Q: The target is a hemoglobin-like flavoprotein from Sinimarinibacterium flocculans: MNAEQIRLVRETWKLILPMRAAVAELFYSKLFELEPRLRPLFKSDLERQGEKLIAMLDAAVRGLDHPHVLGPALKDLGQRHVRYGASENDYGTVAVSLLWTLEQSLGAAFTVDARRAWTEAYATIVAMMHSR

The starting binder is a nanobody, numbered sequentially rather than by an antibody scheme: EVQLLESGGGLVQPGGSLRLSCAASGRTFGIPAMAWFRQAPGKERELVSEIGLAGRAEYADSVKGRFTISRDNSKNTLYLQMNSLKPEDTAVYYCNALGVRGLGAVEYWGQGTLVTVSS

Where is the site?

A: It is a mostly helical surface of the target, including V96, L99, W100 and E103 along one stretch and V112, R115, R116, T119, V126 and H130 along another. All structures and changes in binding here are computed, not measured. The starting design, our first incumbent, cannot be placed reliably on the target.

Q: What does A54S/L103P do to the binder's CDR2 and CDR3?

A: The pair is predicted to be tolerated. The binder's placement stays uncertain, so there are no dependable contacts to compare, and the incumbent stands.

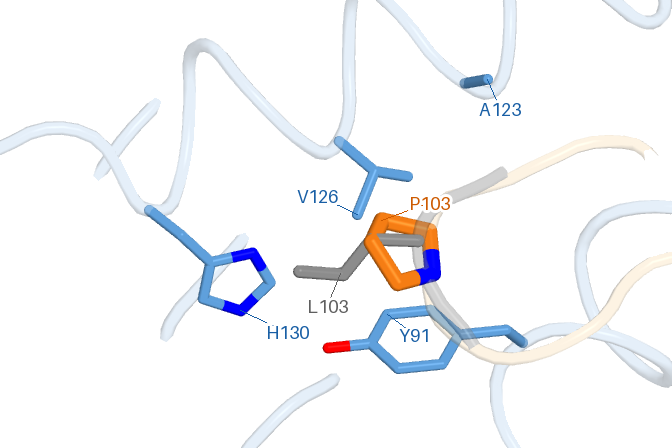
L103P near target Y91, A123, V126 and H130, with the old side chain gray, the new one orange and target residues blue. The close-ups each come from a single predicted structure, whose polar contacts are dashed; the text counts only contacts that most of the models share.

Q: And L103V alone?

A: Predicted binding is stronger, and this design becomes the incumbent. The binder now has a defined position, with its V103 against target V126, a natural hydrophobic pairing. That contact does not explain why leucine failed to settle there.

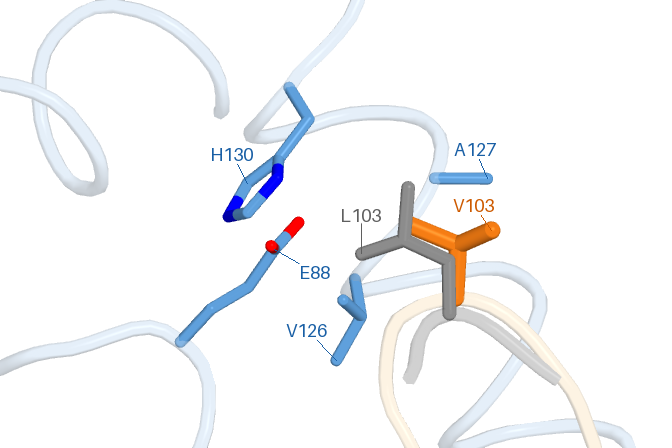
L103V with target E88, V126, A127 and H130.

Q: What about A35K in CDR1?

A: It is predicted to be severely damaging. Binder A35 only grazes target R116, and with lysine the binder loses its reliable placement. A long, positive side chain probably fits poorly so near an arginine.

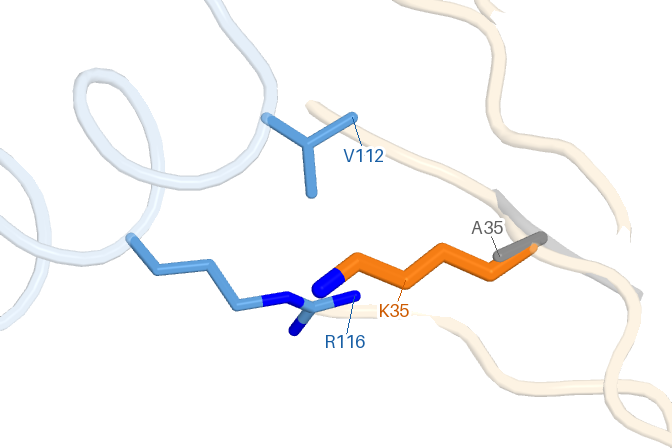
A35K, laid onto the earlier design's pose, with target V112 and R116.

Q: How does R101E/V103Y in CDR3 fare?

A: It comes out ahead in the prediction, and both mutations are kept. Binder residue 101 makes no consistent contact in either form. Y103 retains target V126 and also reaches E88 and H130. The broad ring plausibly covers more surface, but its effect cannot be separated from the charge reversal.

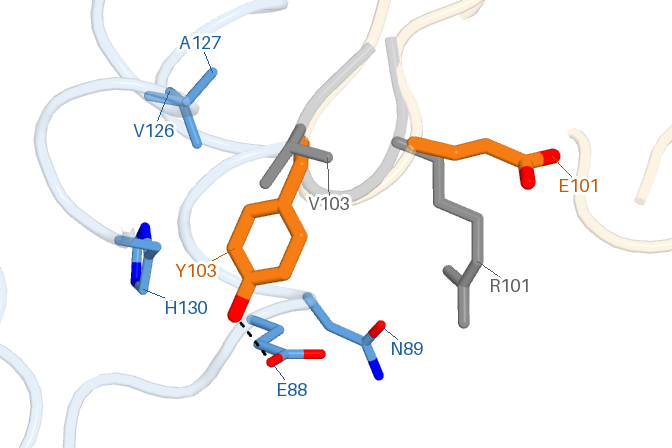
V103Y and R101E with target E88, N89, V126, A127 and H130.

Q: What happens with P32L in CDR1?

A: The mutation is predicted to be advantageous and joins the incumbent. Proline rests against target V96 and L99, while leucine adds A95 and T119, apparently filling this largely nonpolar patch better. Binder L53 also gains target V96 and L99, and binder A105 gains E120, though Y103 leaves target E88.

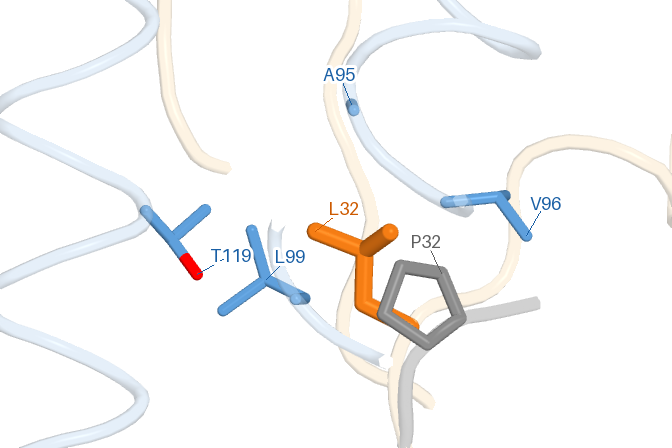
P32L with target A95, V96, L99 and T119.

Q: And A54L in CDR2?

A: Predicted binding is weaker. Either side chain lies against target W100, E103 and Q104, and the backbone hydrogen bond to E103 survives. But binder G55 loses its own bond to E103, and R56 stops resting on that residue. The added bulk may displace the loop, and a new hydrogen bond from binder R27 to target N89 does not compensate.

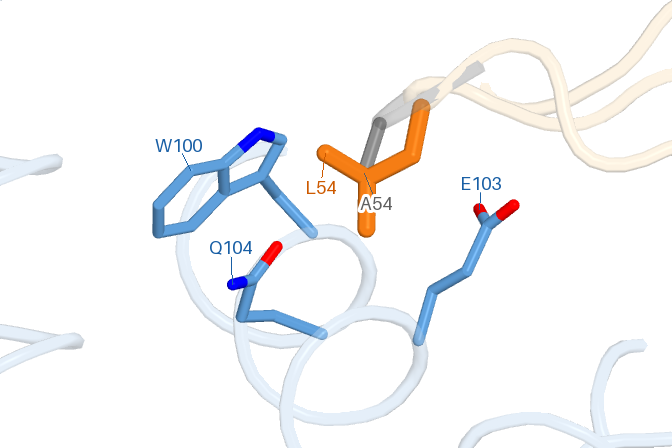
A54L with target W100, E103 and Q104.

Q: What does L32F/R56G do?

A: This design comes out far behind in the prediction. Binder F32 holds none of leucine's contacts. G56 keeps the backbone bond to target E103, but loses arginine's packing against E103, G107 and A108 and its hydrogen bond to the G107 backbone. Binder E50's salt bridge to target R116 also goes, despite some new packing elsewhere. Either mutation could be responsible.

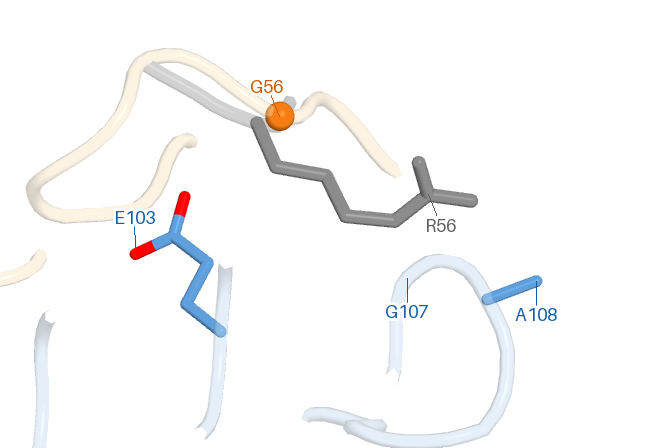
R56G with target E103, G107 and A108.

Q: What about E50G in CDR2?

A: Predicted binding is much weaker. Binder E50 sits against target V112 and forms salt bridges with R115 and R116, whereas glycine merely brushes V112. Leaving those arginines without this acidic partner is the likely cost, even though binder E58 gains contact with target T111.

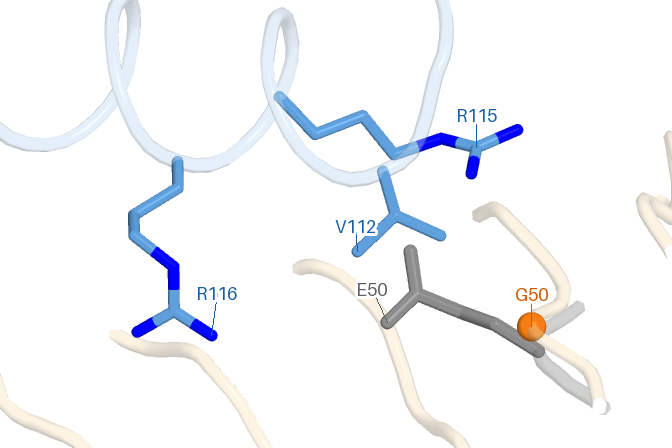
E50G with target V112, R115 and R116.

Q: And G55R in the same loop?

A: It is predicted to be tolerated, with no clear gain, so the incumbent stays. Both residues hydrogen-bond to target E103 through the backbone, which needs no particular side chain. The arginine forms no salt bridge with that glutamate.

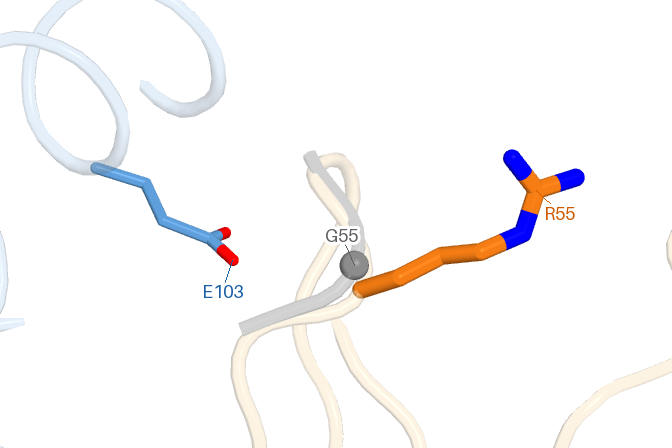
G55R with target E103.

Q: How does L98G in CDR3 fare?

A: The prediction puts it far behind. Binder L98 nestles against target R115, R116 and T119, and with glycine the complex has no dependable arrangement. Arginine's carbon chain offers a surface for hydrophobic packing, so removing leucine probably leaves a gap, and glycine may also loosen the loop.

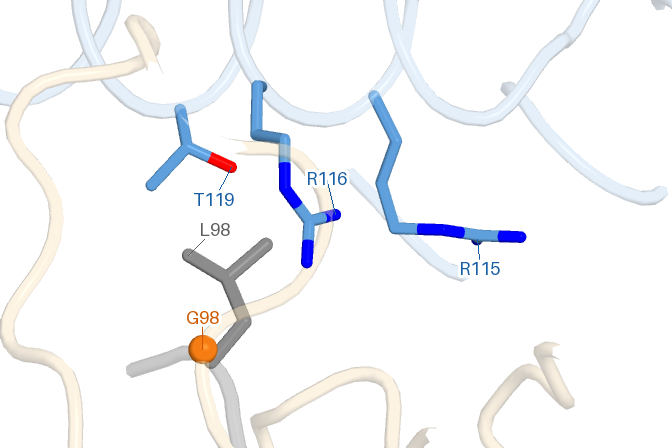
L98G, laid onto the earlier design's pose, with target R115, R116 and T119.

Q: What about G104R, also in CDR3?

A: Predicted binding is stronger, making this the new incumbent. Binder residue 104 only skims target A123 before and after, so the contacts do not explain the gain.

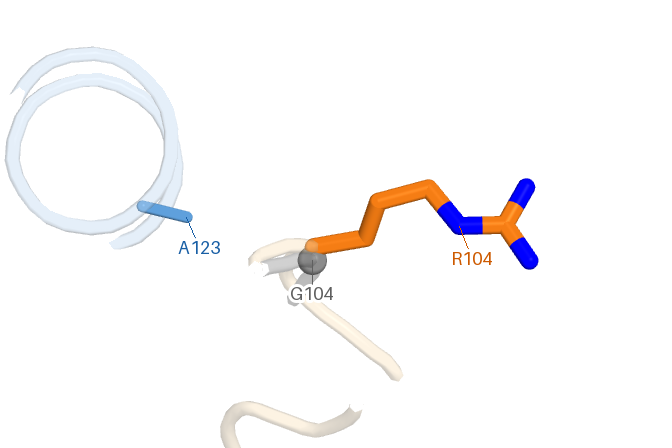
G104R with target A123.

Q: What happens with L98Y?

A: It is predicted to be damaging. Tyrosine keeps target R116 and T119 and adds a hydrogen bond to E120, but gives up R115. Binder F29 also loses target T93, and L32 loses A95 and V96. The ring seems to shift CDR1, at a cost that new contacts from binder I31, R56 and V100 do not repay.

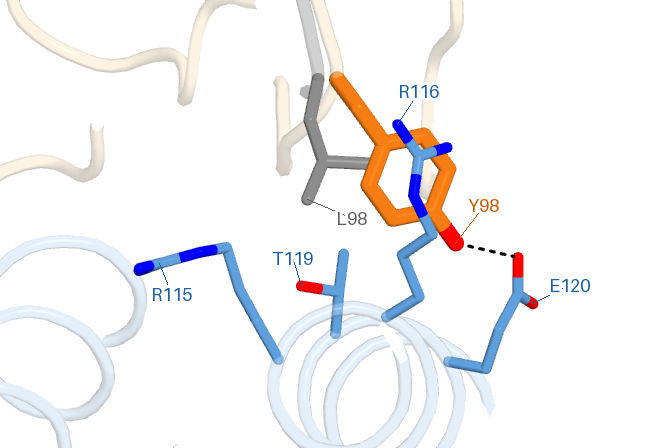
L98Y with target R115, R116, T119 and E120.

Q: And A33I in CDR1?

A: This one comes out behind in the prediction. Isoleucine adds target R116 to alanine's contact with R115, and binder R56 gains a backbone bond to R115. However, binder L98 loses target R115, A105 loses T119, and E58 loses its hydrogen bond to V112. The larger residue probably crowds its neighbours.

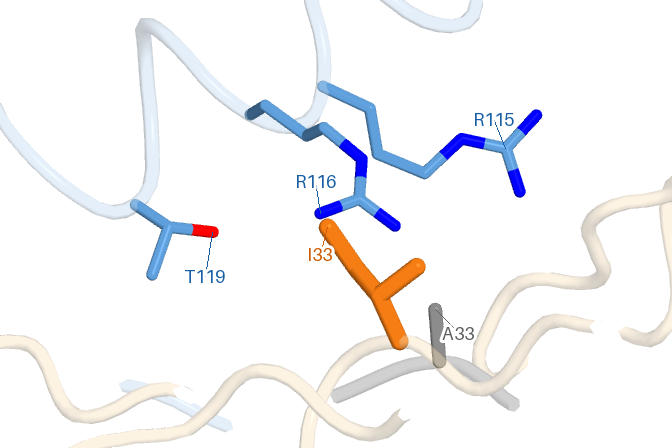
A33I with target R115, R116 and T119.

Q: What does I31E do in that loop?

A: Predicted binding is far weaker. Binder I31 has no lasting target contact, while glutamate meets target V96, a poor partner for a charge. Binder L32 loses target A95 and V96, and F29 loses T93, though R56 and V100 gain some packing. Isoleucine may help shape CDR1 without itself engaging the target.

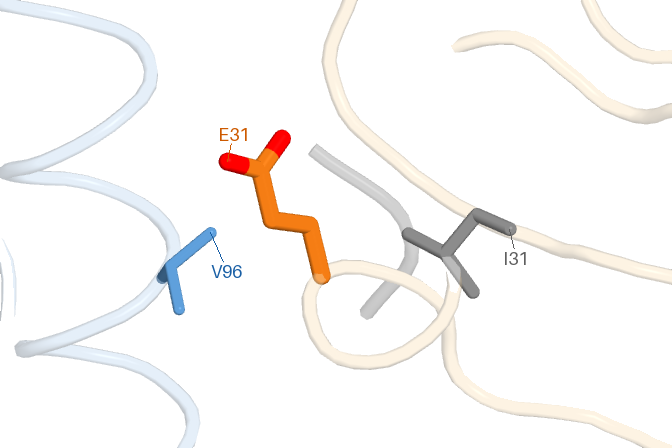
I31E with target V96.

Q: How about E58D in CDR2?

A: The mutation is predicted to be tolerated, and the incumbent is unchanged. Binder E58 hydrogen-bonds to the backbone of target V112, which the shorter aspartate only just reaches. That bond appears to contribute little.

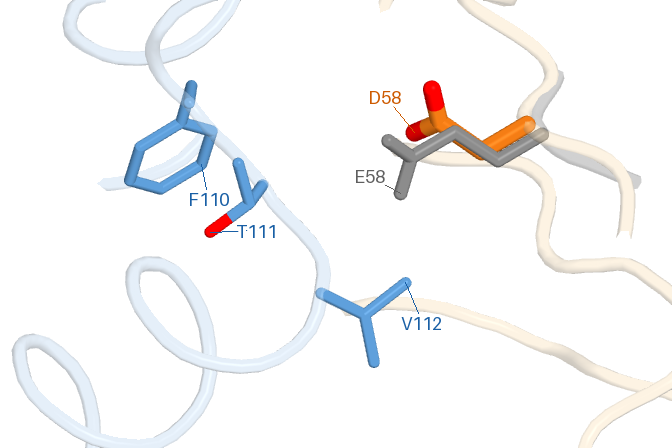
E58D with target F110, T111 and V112.

Q: And L98W?

A: It comes out behind in the prediction. Of leucine's target partners, tryptophan keeps only R116. Binder R56 gains target A108, but F29 loses T93, A33 loses R115 and A105 loses T119. As with tyrosine, the ring seems too bulky for the surrounding contacts to hold.

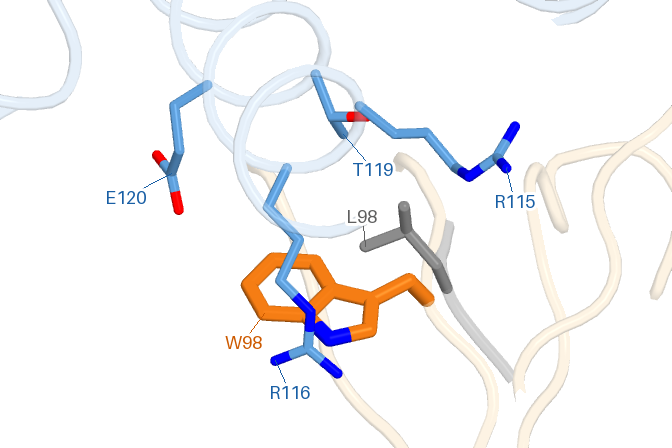
L98W with target R115, R116, T119 and E120.

Q: What about E50L?

A: It is predicted to be severely damaging, and the binder can no longer be positioned with confidence. Leucine has bulk but cannot form salt bridges with target R115 and R116. Together with the glycine result, this suggests that the negative charge is what matters.

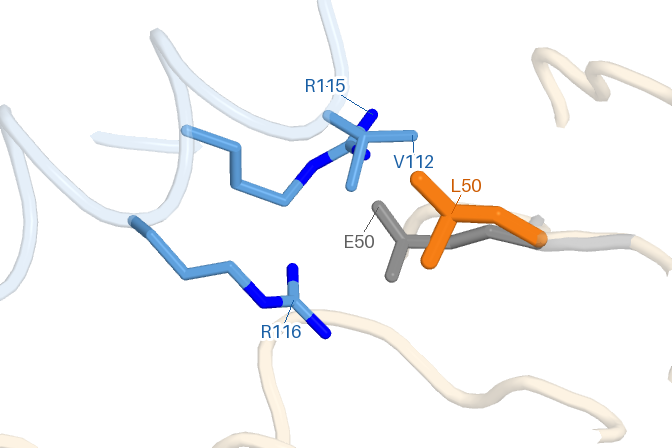
E50L, laid onto the earlier design's pose, with target V112, R115 and R116.

Q: What happens with Y103L?

A: Predicted binding is weaker. Binder Y103 covers target V126, A127 and H130, while leucine keeps V126 and H130 but misses A127. Binder V100 gains target A95, yet the aromatic ring appears to suit this surface better.

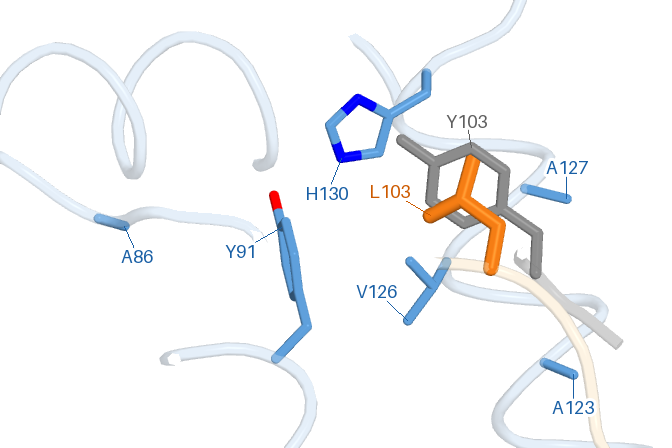
Y103L with target A86, Y91, A123, V126, A127 and H130.

Q: Which design is best overall?

A: The one carrying P32L/R101E/L103Y/G104R, which is far ahead of the start in the prediction and has a confidently modelled interface: EVQLLESGGGLVQPGGSLRLSCAASGRTFGILAMAWFRQAPGKERELVSEIGLAGRAEYADSVKGRFTISRDNSKNTLYLQMNSLKPEDTAVYYCNALGVEGYRAVEYWGQGTLVTVSS

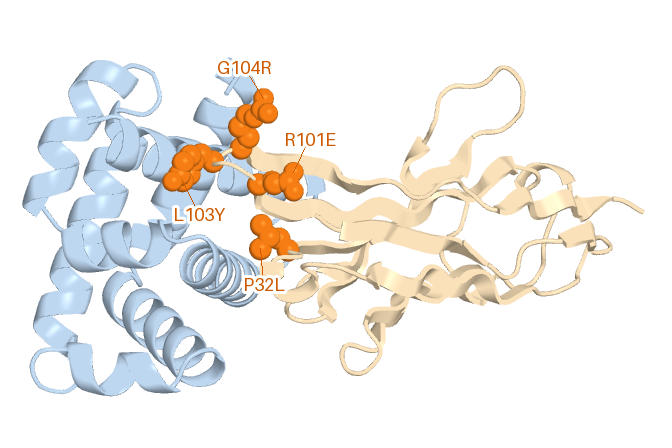
The whole final complex, with the target pale blue, the binder pale orange and side chains that differ from the start as orange spheres.

Q: What does this target want from a binder?

A: The predictions favor an acid at binder position 50, facing target R115 and R116, with leucine at 98 against the same arginines and T119. Binder E107 also pairs with R116, though it is untested. They favor leucine at 32 on the patch around target V96 and L99, alongside binder L53, and tyrosine at 103 over target V126, A127 and H130. The backbone of binder residues 53 to 56 holds target E103, with alanine preferred to leucine at 54. Arginine is favored at binder 104 for reasons the contacts leave open, while 55 accepts arginine and 58 accepts a shorter acid.

The predictions disfavor removing the charge at binder 50, putting glycine or a large aromatic at 98, enlarging the alanines at 33 and 54, and introducing lysine at 35 or glutamate at 31. An added contact is of little use when it costs the neighbouring residues theirs.